# Reshaping a nanobody against a bacterial carrier domain

The nanobody covered a mostly helical face of a bacterial carrier domain-containing protein, where acidic side chains lay among aromatic and aliphatic ones. All structures and binding changes described here were predicted by computation, and none was observed experimentally.

Target sequence: MTDKLEIVPERDVKEVLRRYITENFLSRAGLKGLDDTDSLMEKGIIDSTGVLELLGFIEEEFTIRVEDGEVIPDNLDSLQKLTTFIQRKLAHAGQ

Starting nanobody: QVQLVESGGGLVQPGRSLRLSCAASGYTIAYTGMAWYRQAPGKQRELVASINVLGSTKYADSVKGRFTISRDNGKNTVYLQMNSLKPEDTAVYYCNVRFSDYWGQGTQVTVSS

Modelled complex:
């Protein structure tokens, strides 16, 4: 047993991310909604500087480390990809 | 409309305790990290304590072992328990939603004989 919540449901990870992205990127871009599979880069929601901000948030809020090789669109370029990636990292941190 | 309201500050003698509360409205704190900052006159605002969405906490070195951050998501409230208060803890204490511009108005803590 860790000192954290034993299980972080996918729904809760996704909601944390949705709120962060909405407040820090979507609102500044003037957009109202974000579909789970929307490309964050192609929709202009996040640029390269925004990726650095996002990584800092993810590492701090989920107590995980993102390796340089993991900074790729398949892990980071949509709400759903981010959620899946973070859940995978949390499963490994629990080991 | 997001609102953070701090309470529980006051004037206390050194060595005493205070518990600060930060009640949030228009925002659900369960899905975000929360923090307490403080600012003494003539000094920069500094992080005192933070708690992330998983319950992991961090503290400034000057308060470790004396202060405890906690949250009650059911009451949408975050707390700072401050034990063994010192004159150096005198400051305005602010509640903050991490990674956002949401701040409370602050509550004064004064530790003096």
């Amino acid at each position: 047993m860790t000192d954290k919540l034993e299980i972080v449901p996918e729904r809760d990870v996704k909601e944390v991310l949705r709120r962060y992205i909405t407040e820090n990127f979507l609102s500044r871009a003037g957009l109202k909604g974000l579909d789970d599979t929307d490309s964050l880069m192609e929709k202009g929601i996040i640029d390269s500087t925004g990726v650095l901000e996002l990584l800092g948030f993810i590492e701090e809020e989920f107590t995980i480390r993102v390796e340089d090789g993991e900074v790729i669109p398949d892990n980071l370029d949509s709400l759903q990809k981010l959620t899946t990636f973070i859940q995978r990292k949390l499963a490994h941190a629990g080991q | 409309q997001v609102q953070l309201v701090e309470s529980g500050g006051g004037l206390v003698q050194p060595g005493r305790s205070l518990r600060l509360s930060c009640a949030a409205s228009g925002y659900t704190i369960a899905y975000t990290g929360m923090a307490w900052y403080r600012q003494a006159p003539g000094k920069q605002r500094e992080l005192v304590a933070s708690i992330n969405v998983l319950g992991s906490t961090k503290y400034a070195d000057s308060v470790k072992g004396r202060f405890t951050i906690s949250r009650d998501n059911g009451k949408n409230t975050v707390y700072l328990q401050m034990n063994s208060l010192k004159p150096e803890d005198t400051a305005v204490y602010y509640c903050n939603v991490r990674f956002s511009d949401y701040w409370g108005q602050g509550t004064q803590v004064t530790v003096s004989s």

Numbering runs sequentially along each chain, without an antibody scheme. Initially, the binder's CDR1 loop lay along the target from Asp12 to Glu23, CDR2 met target Glu60 to Thr63, and CDR3 reached target Tyr20 and Phe57. Each variant was made by substituting binder residues in the best design so far.

## Arginine in place of Tyr27, leucine in place of Gly33, isoleucine in place of Val53

This variant was predicted to impair binding greatly. Tyr27 had hydrogen-bonded to target Glu23, and the backbones of Gly33 and Val53 to target Glu61. Added bulk may have crowded Glu61, but no reliable complex emerged to show it.

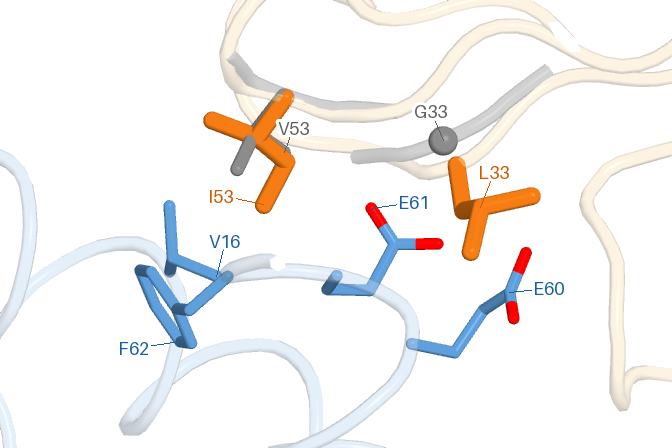
Isoleucine in place of Val53 and leucine in place of Gly33 (old gray, new orange), overlaid on the earlier pose near target Val16, Glu61 and Phe62 (blue). The close-ups each come from a single predicted structure, whose polar contacts are dashed; only those that persist from model to model count as bonds in the text.

## Aspartate in place of Gly33, phenylalanine in place of Leu54

The calculation strongly disfavored this pair and could not place the binder reliably. Aspartate may have repelled target Glu61, while phenylalanine may have fitted poorly where leucine had rested against target Val8 and Phe62.

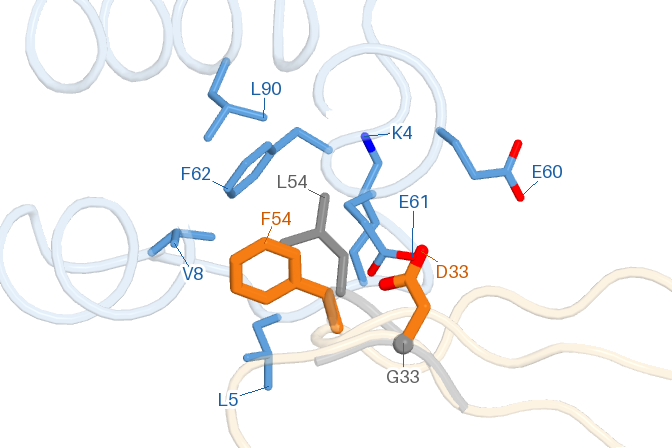
Phenylalanine in place of Leu54 and aspartate in place of Gly33, overlaid on the earlier pose near target Val8, Glu61 and Phe62.

## Lysine in place of Tyr31, arginine in place of Lys58

These substitutions were expected to hurt badly, and the pose became uncertain. Tyr31 had covered target Asp12, Glu15, Val16 and Arg19, and Lys58 had paired with target Glu60. Since arginine kept the charge, the lost ring seemed the likelier cause.

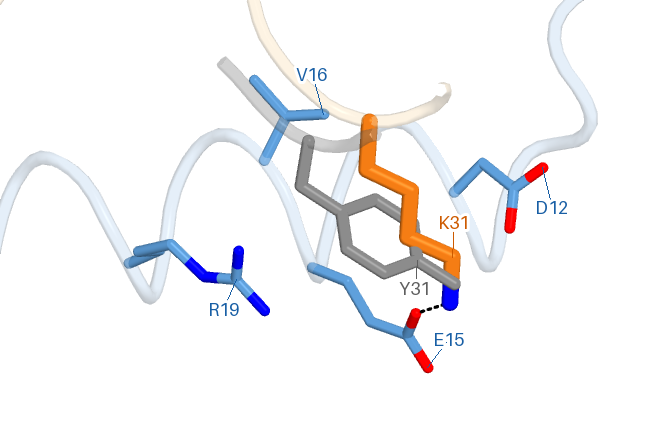
Lysine in place of Tyr31, beside target Asp12, Glu15, Val16 and Arg19.

## Serine in place of Thr32, tyrosine in place of Phe99

This variant was predicted to improve binding and became the best design so far. Tyr99 kept the ring against target Tyr20, Phe57 and Glu61 and the backbone hydrogen bond to target Asn24. It also hydrogen-bonded to target Glu60, a plausible benefit of the added hydroxyl. Ser32, like threonine, only grazed Glu61. Elsewhere, binder Tyr102 took over target Glu23 from Tyr27.

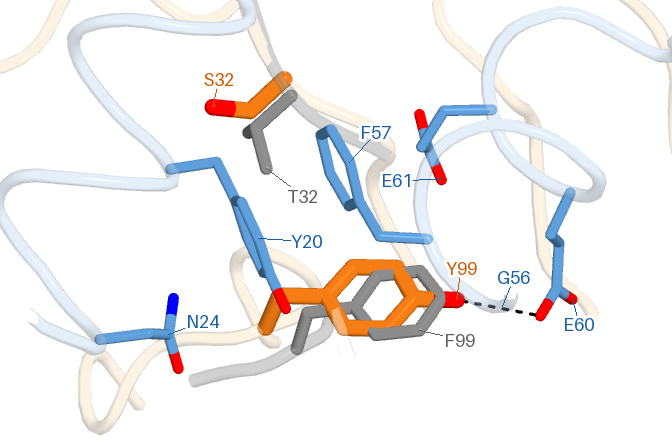
Tyrosine in place of Phe99 and serine in place of Thr32, with target Tyr20, Phe57, Glu60 and Glu61.

## Valine in place of Thr28, glutamate in place of Tyr99

The pair was computed to be highly unfavorable, with no dependable pose. Thr28 had merely brushed target Arg19. Glutamate probably mattered more, removing aromatic packing and bringing negative charge toward target Glu60 and Glu61.

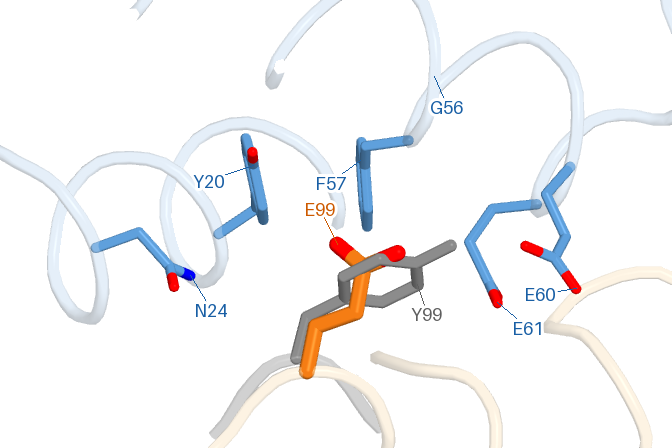
Glutamate in place of Tyr99, overlaid on the earlier pose near target Tyr20, Phe57, Glu60 and Glu61.

## Glycine in place of Tyr31, alanine in place of Gly33

These changes were predicted to impair binding severely, leaving the binder's position unresolved. Glycine removed the ring that had covered target Val16 and its neighbors, and alanine added a methyl group near target Glu61. Either could have contributed.

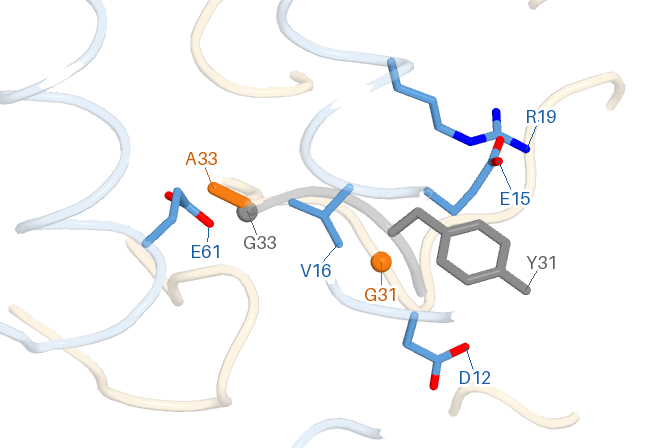
Glycine in place of Tyr31 and alanine in place of Gly33, overlaid on the earlier pose near target Val16, Arg19 and Glu61.

## Lysine in place of Ala30, valine in place of Ser56, lysine in place of Arg98

The calculation favored this variant, and all three substitutions were carried forward. Lys30 formed a salt bridge with target Asp12, where alanine had made no lasting contact. Lys98 bridged target Glu60 and Glu61, whereas arginine had reached only Glu60. Position 56 still just skimmed target Thr63, so better charge pairing was the likely explanation.

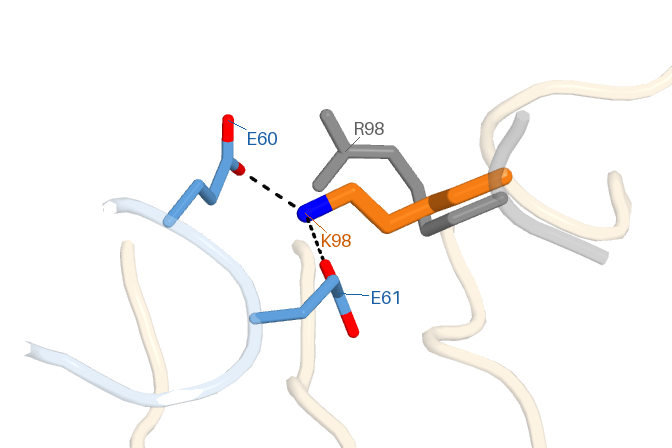
Lysine in place of Arg98, with target Glu60 and Glu61.

## Aspartate in place of Gly33, asparagine in place of Tyr99

This combination was expected to hurt greatly and yielded no trustworthy complex. Aspartate again put an acid near target Glu61, and asparagine was probably too small and polar to replace a ring against target Tyr20 and Phe57.

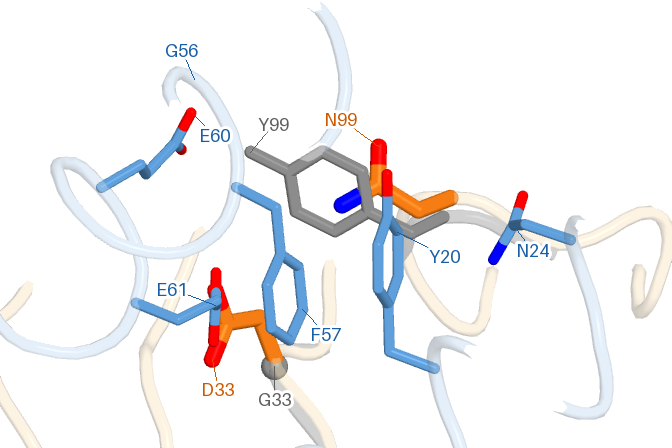
Asparagine in place of Tyr99 and aspartate in place of Gly33, overlaid on the earlier pose near target Tyr20, Phe57 and Glu61.

## Serine in place of Thr28, isoleucine in place of Val56, arginine in place of Lys98

Predicted binding was essentially unchanged, and the variant was not kept. Arg98 held target Glu60 but lost Glu61, while Ser28 gained a backbone hydrogen bond to target Arg19. Ile56 stayed peripheral. Binder Tyr27 engaged Arg19 and replaced Tyr102 at target Glu23, so gains and losses may have cancelled.

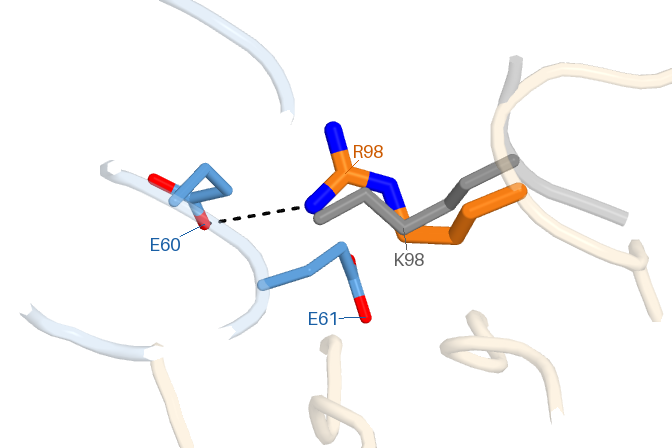
Arginine in place of Lys98, with target Glu60 and Glu61.

## Glycine in place of Asp101, arginine in place of Tyr102

This pair was computed to be favorable and gave the new best design so far. Arg102 replaced tyrosine's hydrogen bond and packing at target Glu23 with a salt bridge, and binder Tyr27 settled against target Arg19 and Glu23. Position 101 made no persistent contact before or after, though removing its negative charge may have suited this acidic surface.

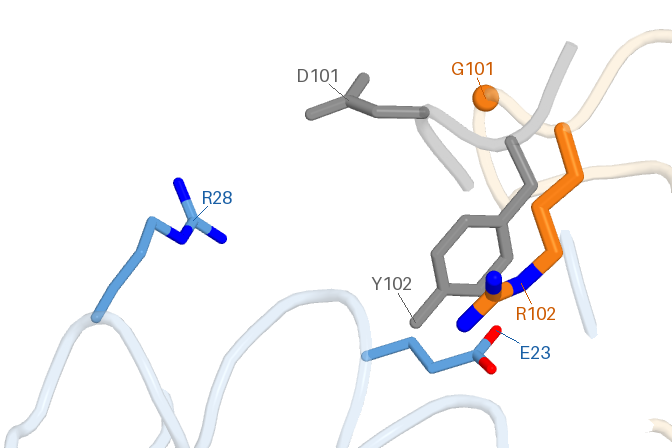
Arginine in place of Tyr102 and glycine in place of Asp101, with target Glu23 and Arg28.

## Lysine in place of Tyr31, histidine in place of Gly33

The calculation heavily disfavored this variant and found no convincing arrangement. Lysine presumably could not reproduce tyrosine's broad contact around target Val16, and histidine may have obstructed the backbone's approach to target Glu61.

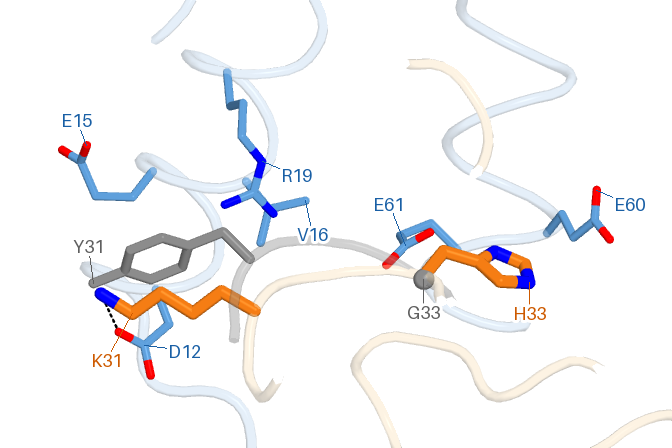
Lysine in place of Tyr31 and histidine in place of Gly33, with target Asp12, Val16, Arg19 and Glu61.

## Alanine in place of Gly33, serine in place of Gly55

These substitutions were predicted to impair binding. Ala33 pressed against target Glu61 but lost glycine's backbone hydrogen bond, while Ser55 found no stable partner. Binder Tyr99 gained a hydrogen bond to Glu61, but Val53 lost its own, and Lys98 let go of target Glu60. Even a methyl group appeared to disturb this network.

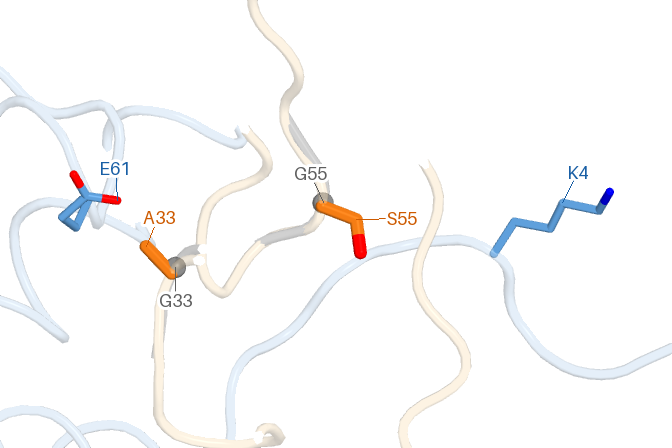
Alanine in place of Gly33 and serine in place of Gly55, with target Lys4 and Glu61.

## Serine in place of Thr28, asparagine in place of Tyr31

This variant was expected to hurt. Ser28 preserved the backbone hydrogen bond that Thr28 by then made to target Arg19. Asn31, however, touched only target Val16, and binder Lys30 lost its salt bridge to target Asp12. Reduced coverage of the helix was the probable cost.

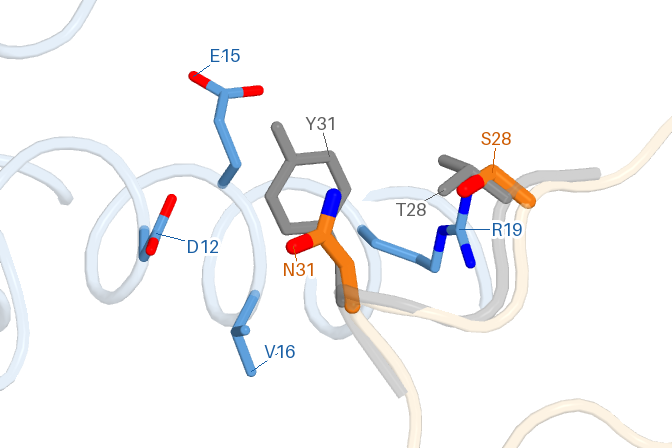
Asparagine in place of Tyr31 and serine in place of Thr28, with target Asp12, Glu15, Val16 and Arg19.

## Arginine in place of Gly33, glutamine in place of Asn52

The pair was computed to be very unfavorable, and no pose was credible. Asn52 had hydrogen-bonded to target Thr63 and the backbone of target Glu60 and Glu61. Glutamine may have been too long for that geometry, and arginine too bulky despite its complementary charge.

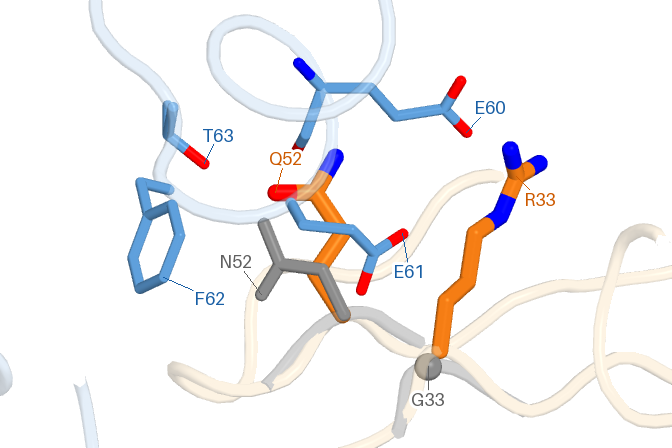
Glutamine in place of Asn52 and arginine in place of Gly33, overlaid on the earlier pose near target Glu60 to Thr63.

## Glutamate in place of Tyr27, lysine in place of Leu54

The calculation disfavored these changes. Glu27 formed a salt bridge with target Arg19, but gave up tyrosine's packing and sat near the like charge of target Glu23. Lys54 kept leucine's contacts with target Val8 and Phe62 and added Leu90, perhaps paying for a charge in nonpolar surroundings. Binder Ser32 also lost a hydrogen bond to Arg19.

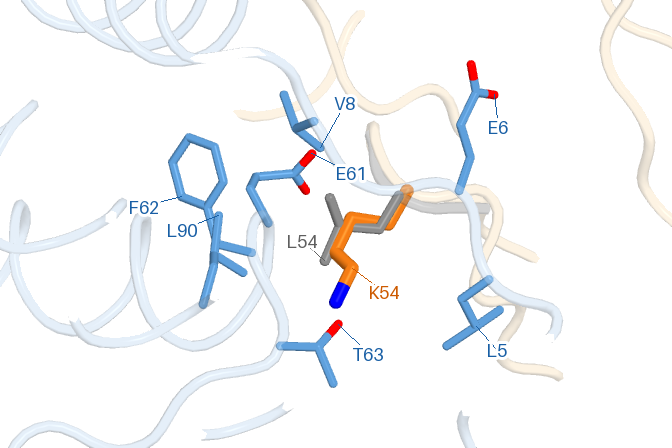
Lysine in place of Leu54, with target Val8, Phe62 and Leu90.

## Asparagine in place of Tyr31, arginine in place of Lys98, phenylalanine in place of Tyr99

This variant was predicted to impair binding sharply. Asn31 again retained only target Val16, Arg98 lost the bridge to target Glu61, and binder Tyr27 left target Glu23. Phe99 preserved the aromatic packing. The losses may have compounded, but their shares could not be separated.

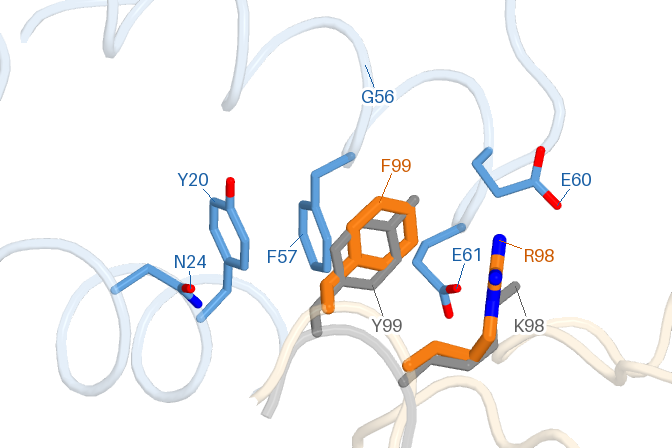
Phenylalanine in place of Tyr99 and arginine in place of Lys98, with target Tyr20, Phe57, Glu60 and Glu61.

## The final design and the target's preferences

The best design overall combined Lys30, Ser32, Val56, Lys98, Tyr99, Gly101 and Arg102. It was predicted to bind far better than the starting nanobody, through a confidently modelled interface.

Final sequence: QVQLVESGGGLVQPGRSLRLSCAASGYTIKYSGMAWYRQAPGKQRELVASINVLGVTKYADSVKGRFTISRDNGKNTVYLQMNSLKPEDTAVYYCNVKYSGRWGQGTQVTVSS

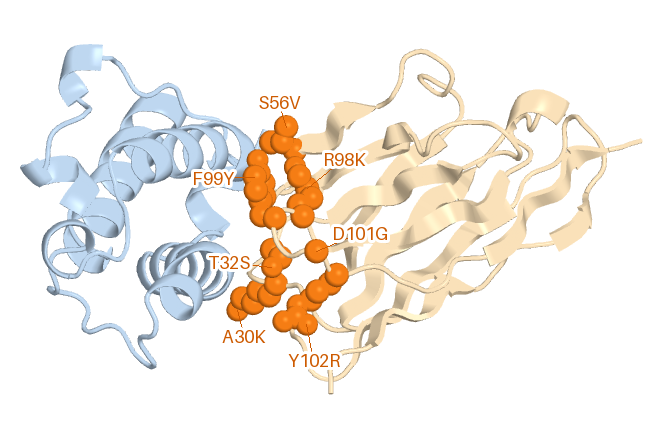
The final complex, with the target pale blue, the binder pale orange and side chains that differ from the start as orange spheres.

Because substitutions always came in groups, individual preferences remained inferences. The predictions favored positive side chains facing the target's acids: binder Lys30 at Asp12, Lys98 at Glu60 and Glu61, and Arg102 at Glu23. They also favored aromatic rings at binder positions 27, 31 and 99, and nonpolar Val53 and Leu54 against target Phe62. Target Glu61 anchored hydrogen bonds from binder Asn52 and the backbones of Gly33 and Val53.

The predictions argued against replacing Gly33, removing the rings at 31 or 99, or placing acids beside the target's glutamates. Positive charge appeared useful only where it left that packing and close backbone fit intact.